The starting design is a 66-residue minibinder aimed at a plasmid stabilization system protein from Cyanophyceae. It lays a short strand along a strand of the target and sets its second helix against the target's helices. The structures described here, and every gain, loss or tie in binding, are computational estimates rather than measurements.

Target sequence: MAKNIVFTPEAEDDSDQGYFWYESKKIGLGREFLTAVDACLQRISRNPRIYQTIYKDYRRAVVRRFPYSILYEETTTEVIVYAVFNSRQDPDKWRDRLQ

Starting design: DDDDVDDDDDDAGGSRHRFRLKNPRLFVLRMEFRIALRQYARRQGITISDGEIRAMFRAFLRRLNA

Computed backbone of the complex, before any changes:
């Protein structure tokens, strides 16, 4: 039922950067951020079509508690995560990662 | 196959830049491992590549599952 998740290197870097930013604000907040991202990934994995497309076949999922979104695409075999981005401060971060 | 995390050798599609996470519950563990290793490398004055981090994470998971 659940599809495998594939991260681009850029999306891993996004998550790393978000972790450090929140951890610098409060010890433990970086882990809370990663946990919120993970919860969003679980929702996507179970039902990849739950979030609407925002450009071609790319979809944007909203991360709870943090002003972040996940940009992803469902393929026949897997879900590809292209970005984990601050939708308030950097809403277009993902555009340069798509062809 | 053995640790829910693919490496370069399992990529039949030729995409060696991407990380397949077969078990989404490993996301937090993977990211925290990556973060800790990069912090360690920074303190030691060494650089470490994404490929090296991936290989070390796979080795770590193999030990836990052995």
């Amino acid at each position: 039922m659940a599809k495998n998740i594939v991260f681009t290197p850029e999306a891993e870097d996004d998550s790393d950067q978000g972790y450090f930013w929140y951890e610098s604000k409060k010890i433990g907040l970086g882990r809370e951020f990663l946990t919120a991202v993970d919860a969003c990934l679980q929702r996507i994995s179970r039902n990849p079509r739950i979030y609407q497309t925002i450009y071609k076949d790319y979809r944007r999922a909203v991360v709870r508690r943090f002003p972040y979104s996940i940009l992803y695409e469902e393929t026949t075999t897997e879900v590809i995560v292209y970005a984990v981005f601050n939708s308030r401060q950097d809403p277009d971060k993902w555009r340069d990662r798509l062809q | 196959d053995d640790d829910d995390v693919d490496d370069d050798d399992d990529d039949a599609g030729g995409s060696r830049h991407r990380f397949r996470l077969k078990n989404p519950r490993l996301f937090v563990l993977r990211m925290e491992f990556r973060i800790a290793l990069r912090q360690y490398a920074r303190r030691q004055g060494i650089t470490i590549s994404d490929g090296e981090i991936r290989a070390m994470f796979r080795a770590f998971l193999r030990r836990l599952n052995a």

On the binder's strand, F19 and L21 make backbone hydrogen bonds to target F7 and I5. From the second helix, binder F27 reaches into a largely nonpolar patch formed by target F7, L34, V37, D38 and L41, while M31 rests against target S15, D16 and L34. Binder R30, R34 and R38 face the target's acidic E12, D13 and D16. Each variant is made from the best design so far, called the parent, and is compared with it.

With D6V, R16E and P24I, predicted binding holds steady. Binder positions 6, in the first helix, and 16, in a loop, have no lasting contact before or after. P24, early in the second helix, grazes target I5, D38, Q42 and S45, whereas isoleucine holds none of them. The binder shifts and loses the backbone bond from its F19 to target F7, so the contacts do not explain the tie. The parent stays.

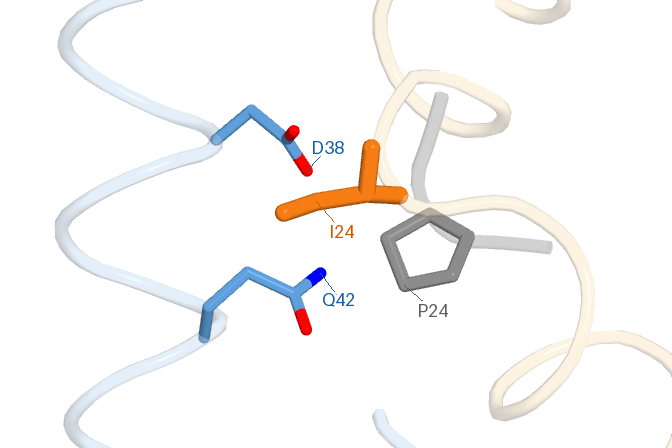
P24I near target D38 and Q42, with the old binder laid onto the new pose, the old side chain gray, the new one orange and target residues blue. Only one of the repeated predictions is pictured each time, with dashes for its possible hydrogen bonds; some don't hold up in repeat predictions, and the text doesn't count them.

Given F19Q, K22R and R30E, the variant is expected to fall short of the parent. No reliable binding arrangement emerges. In the parent, binder F19 lies against target E12, the loop residue K22 touches target N4, and R30 forms a salt bridge with that same E12. Glutamate at 30 would replace attraction with repulsion, a plausible cause, though the swaps cannot be separated. None is kept.

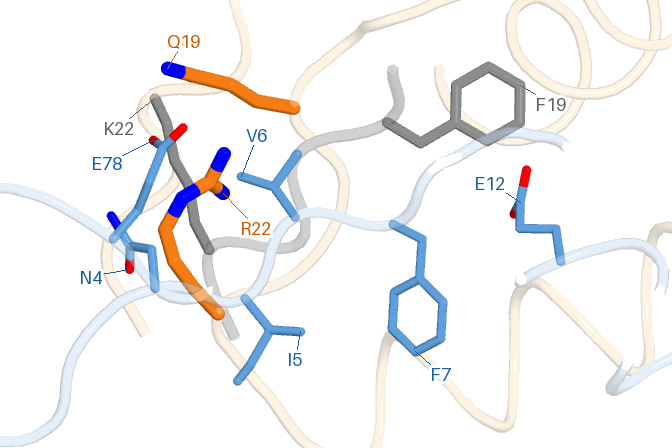
F19Q and K22R, with the variant laid onto the parent's pose, near target N4, I5, F7 and E12.

Together, F19L, L21F, E32D and I35Y push predicted binding downward. Again the binder's placement is uncertain. The first two swaps alter the residues that pair with the target's strand. In the second helix, E32D shortens the acid that reaches target R31, and I35Y puts a large ring where isoleucine fits against target Y19 and F20. Crowding or lost reach could be responsible, and the set is dropped.

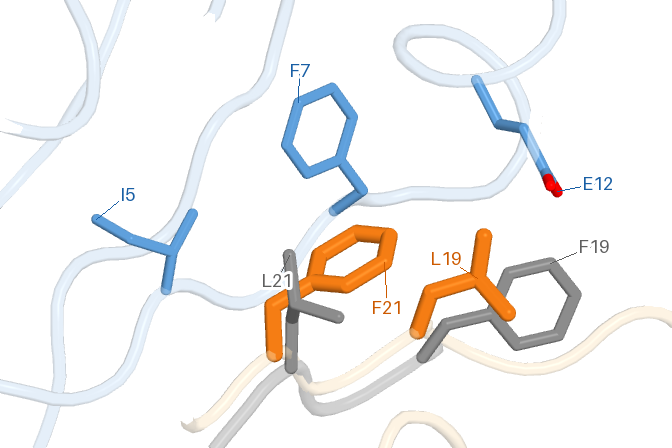
F19L and L21F beside target I5, F7 and E12.

The pair G13P and R30Y probably improves binding, according to the model. Binder position 13 is in a loop and stays clear of the target, though proline may stiffen that loop. At 30, tyrosine gives up arginine's salt bridge but both hydrogen-bonds to target E12 and lies against it. Binder R54, in the third helix, now supplies a salt bridge to E12, while F19 loses touch with it. This richer setting for the glutamate may explain the gain. The variant becomes the parent.

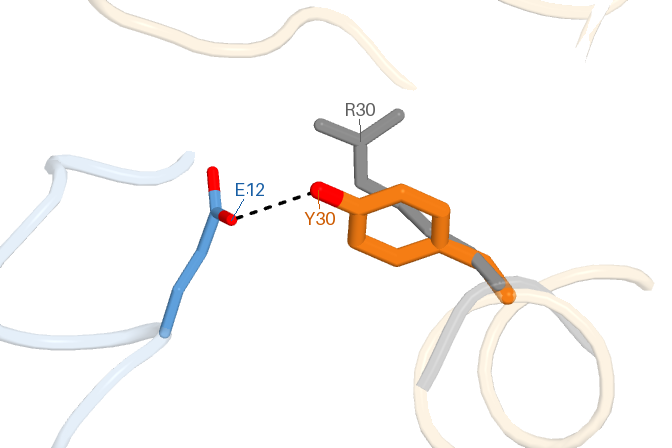
R30Y beside target E12.

Next, A12G and R42A are expected to leave the strength of the complex unchanged. Neither binder position, one in a loop and one in the second helix, engages the target before or after. A salt bridge from binder R38 to target D13 appears without evident benefit, and the parent is retained.

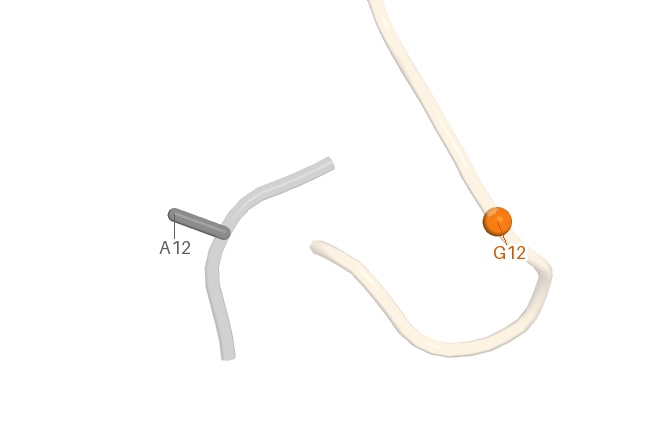
A12G, with the old binder laid onto the new pose and no target residue near enough to draw.

With P24W, F27K and Y30F, predicted binding deteriorates sharply. The model cannot place the binder with confidence. All three swaps lie in the second helix. Tryptophan adds bulk where proline only brushes target D38 and Q42, and phenylalanine lacks the hydroxyl with which Y30 can bond to target E12. Lysine at 27 brings a charge to the nonpolar patch, which is likely to be costly. All are discarded.

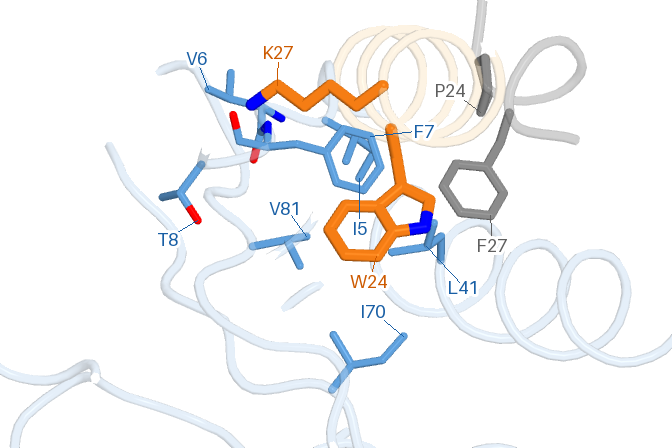
F27K and P24W, with the variant laid onto the parent's pose, near target I5, F7 and L41.

Given R16K, F19E, M31S and R54N, the variant is expected to bind less well than the parent. Every swap gives something up. Binder K16 loses arginine's contact with target P9, E19 loses the backbone bond to target F7, and N54 cannot form the salt bridge to target E12. The small S31 still touches target L34 but no longer spans to S15 and D16. Binder Y30 also loses its hydrogen bond. The thinner interface is not carried forward.

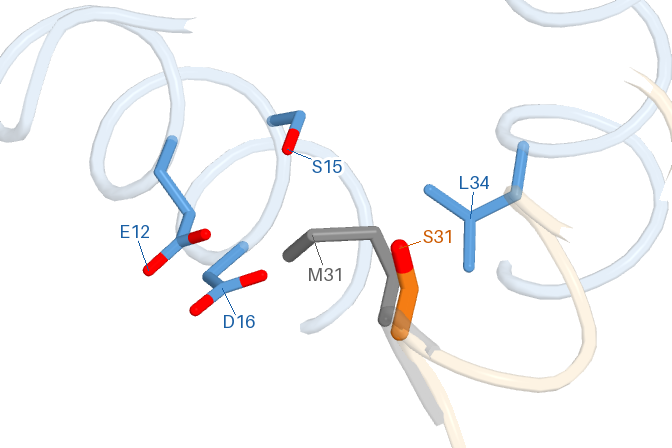
M31S among target E12, S15, D16 and L34.

The set K22H, F27L, I35V and Q39I drives predicted binding far downward. Binder H22 skims target N4 much as lysine does, and V35 and I39, in the second helix, actually gain contact with target F20. Leucine at 27, however, keeps target F7 and D38 while losing L34, V37 and L41. An underfilled patch is the likeliest explanation, and the parent stays.

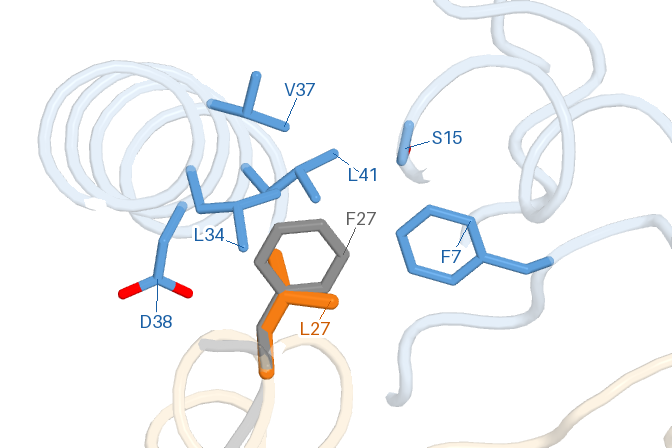
F27L facing target F7, L34, V37, D38 and L41.

The swaps R25Q, F27Y, Y30L and E32V probably impair binding severely, as modelled. They all fall in the second helix and leave no trustworthy complex to inspect. Binder R25 has only a light contact with target Q42 to lose, and tyrosine preserves the ring at 27. Leucine at 30 and valine at 32, by contrast, remove the polar partners of target E12 and R31, which may matter more. The variant is set aside.

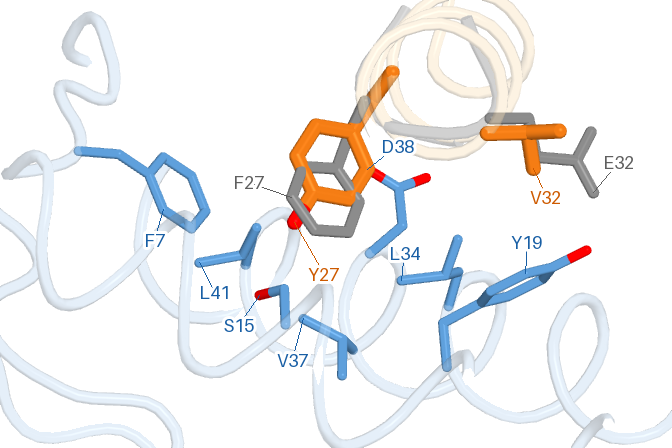
F27Y and E32V with target F7, S15, Y19, L34 and L41.

In combination, F19Q and E32K are expected to weaken the complex greatly. Binder Q19 loses the backbone bond to target F7 and merely brushes the nearby residues. K32 puts a positive charge beside target R31, where glutamate makes a salt bridge. Both looser strand pairing and repulsion could contribute, and neither swap is kept.

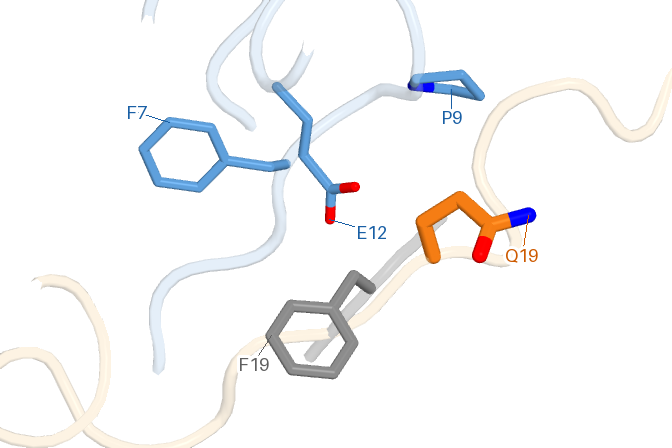
F19Q near target F7, P9 and E12.

With R16V, H17M and V28F, predicted binding declines. In the binder's loop, V16 lets go of target P9 as M17 settles against it. In the second helix, V28 sits on target L34 and D38, whereas phenylalanine leaves D38 and spreads over target R31, L34 and T35. Binder R18 also loses target I80. The larger ring brings no evident benefit in this company, and the parent stands.

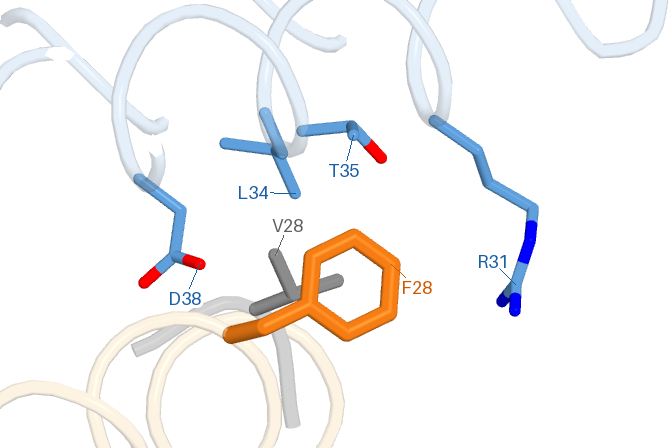
V28F against target R31, L34, T35 and D38.

Given R16K and M31L, the variant is expected to fall far short of the parent. No dependable placement is found. Both swaps look conservative, but lysine replaces the binder arginine that touches target P9, and branched leucine replaces the flexible methionine lying across target S15, D16 and L34. As with serine earlier, a substitute at 31 may be unable to follow that surface, although R16K accompanies both. The pair is rejected.

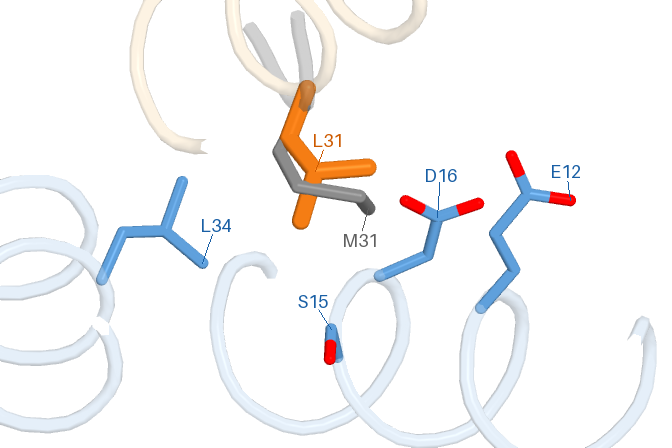
M31L beside target E12, S15, D16 and L34.

Taken together, R18F, L21N, F27H and Y30N push predicted binding steeply downward. The binder shifts, and F18, from the loop, takes over the backbone bond to target I5 formerly made by L21 and reaches target F7 and L41. Binder H27 only grazes target D38 and Q42, and N21 and N30 hold nothing steadily. The bonds from binder F19 to target F7 and binder R20 to target E78 also vanish. The new contacts apparently cannot replace the old anchors, so the parent stays.

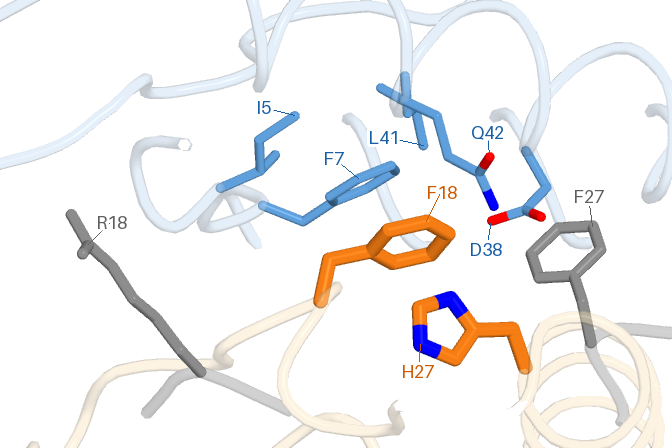
R18F and F27H, with the old binder laid onto the new pose, near target I5, F7, D38, L41 and Q42.

The pair K22T and F27Y probably makes no difference to computed binding. Binder T22 sits more firmly against target N4 than lysine does. Y27 keeps all of phenylalanine's contacts and adds a hydrogen bond to target S15. The patch thus seems to accept either six-membered aromatic ring, which suggests that the other swaps account for the earlier loss involving F27Y. The parent is retained.

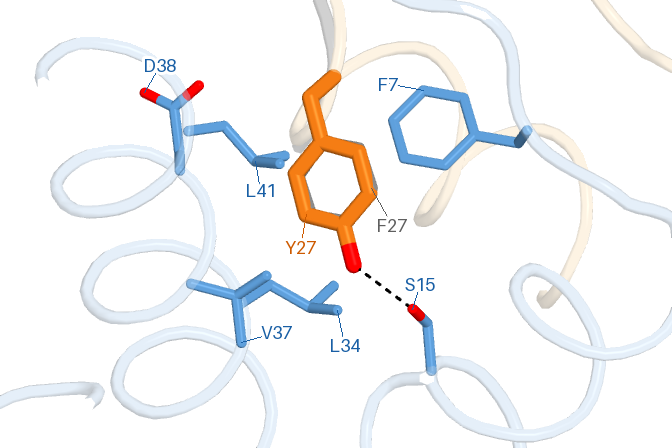
F27Y among target F7, S15, L34, V37, D38 and L41.

Next, R16E, F19L and N23D are expected to strengthen the complex. Binder E16 gives up the contact with target P9, and position 23, just before the second helix, remains out of contact. L19 preserves the backbone bond to target F7 and also nestles against F7 and target E12, while binder R38 gains a salt bridge to target D13. Leucine may fit this strand position well, although its earlier appearance in a weaker variant shows that it guarantees nothing. All three swaps enter the new parent.

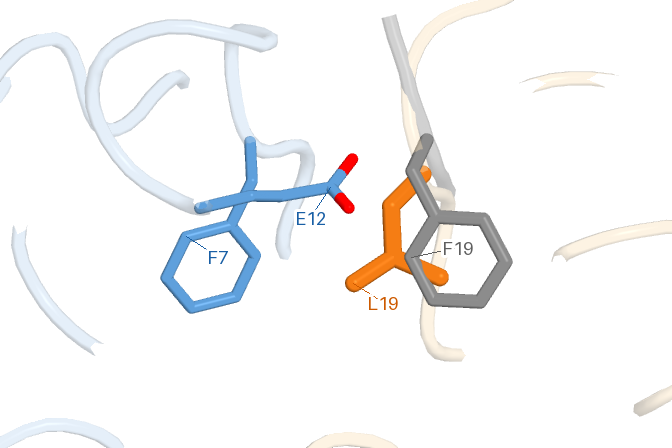
F19L against target F7 and E12.

With P24I and D50N, predicted binding deteriorates. Binder I24 extends proline's contact with target Q42 to I5 and L41. In the third helix, N50 removes a negative charge near target E12 but only skims target P9, E12 and D13. Binder F27 loses a contact it has in this parent with target S15. The changes look mostly helpful and do not readily explain the decline. Neither is kept.

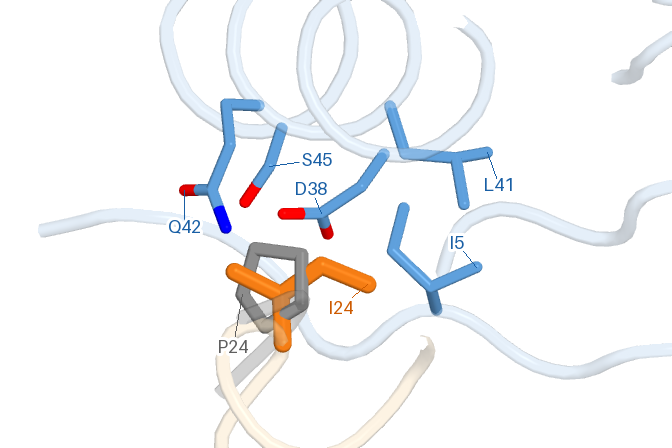
P24I near target I5, D38, L41, Q42 and S45.

Given T47V and D50N, the variant is expected to bind more weakly than the parent. Binder position 47 is a loop residue without target contacts in either form. N50 only brushes target P9, and binder F27 again loses target S15. Removing the like charge near target E12 is apparently not enough in itself, and the parent stays.

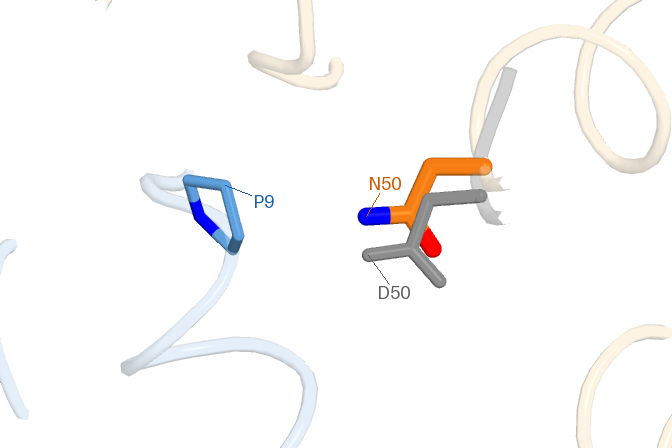
D50N near target P9.

The swaps L21N, R25K and F27I send predicted binding far downward. The binder has no convincing placement. In the parent, L21 bonds to target I5 and leans on target F7, R25 rests on target Q42, and F27 fills the nonpolar patch. A polar residue at 21 and a smaller, branched one at 27 would strip cover from both sides of the contact with target F7, a plausible reason for the loss. The set is discarded.

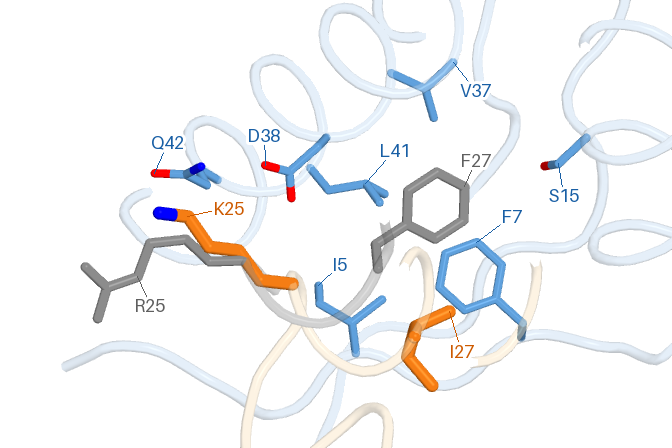
F27I and R25K, with the variant laid onto the parent's pose, near target F7, D38, L41 and Q42.

The combination D1S, D50N, R54I and R58M probably improves binding, by the same modelling. Binder positions 1, at the terminus, and 58, in the third helix, stay off the target. I54 surrenders arginine's salt bridge and only grazes target E12, but N50 now hydrogen-bonds to that glutamate, as it does in neither earlier D50N variant. Removing the long arginine may give asparagine access, though no variant isolates this effect. Some contacts are lost, including the salt bridge from binder R38 to target D16. The variant becomes the parent.

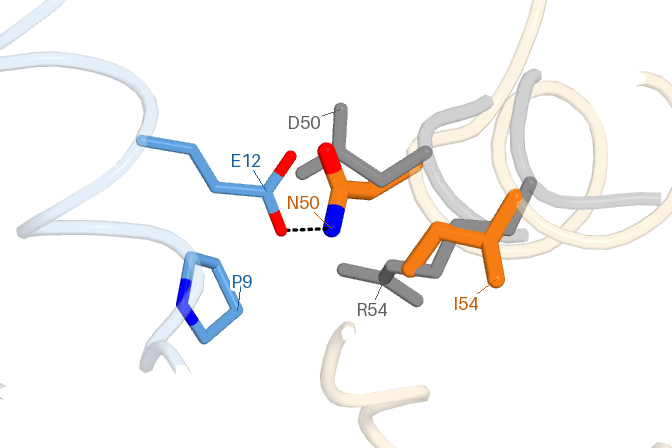
D50N and R54I beside target P9 and E12.

This design is the best overall and is predicted to bind far better than the start, with a confidently modelled interface. It carries D1S, G13P, R16E, F19L, N23D, R30Y, D50N, R54I and R58M.

Final design: SDDDVDDDDDDAPGSEHRLRLKDPRLFVLYMEFRIALRQYARRQGITISNGEIIAMFMAFLRRLNA

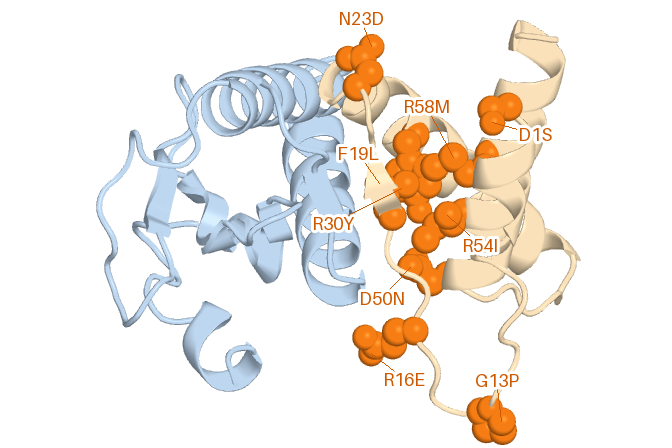
The whole final complex, with the target pale blue, the binder pale orange and side chains that differ from the start as orange spheres.

The predictions favor a binder that pairs with the target's strand and fills the neighboring nonpolar patch. Binder positions 19 and 21 suit hydrophobic side chains, leucine in the best design, that keep their backbone bonds to target F7 and I5, with R20 between them reaching target E78. Position 27 calls for phenylalanine or tyrosine. Beside it, the favored residues are a compact valine at 28, a flexible methionine at 31, and isoleucine at 35 against target Y19 and F20.

Around this core, the predictions favor matched polar partners: binder Y30 and N50 hydrogen-bonding to target E12, with N50 accompanied by I54, binder R34 and R38 facing the acidic stretch from target E12 to D16, and binder E32 opposite target R31. They disfavor polar residues at 19 or 21, aliphatic or more polar replacements for the ring at 27, an acid at 30 and a positive charge at 32. Because every variant combines several swaps, these preferences are inferences from patterns across the variants.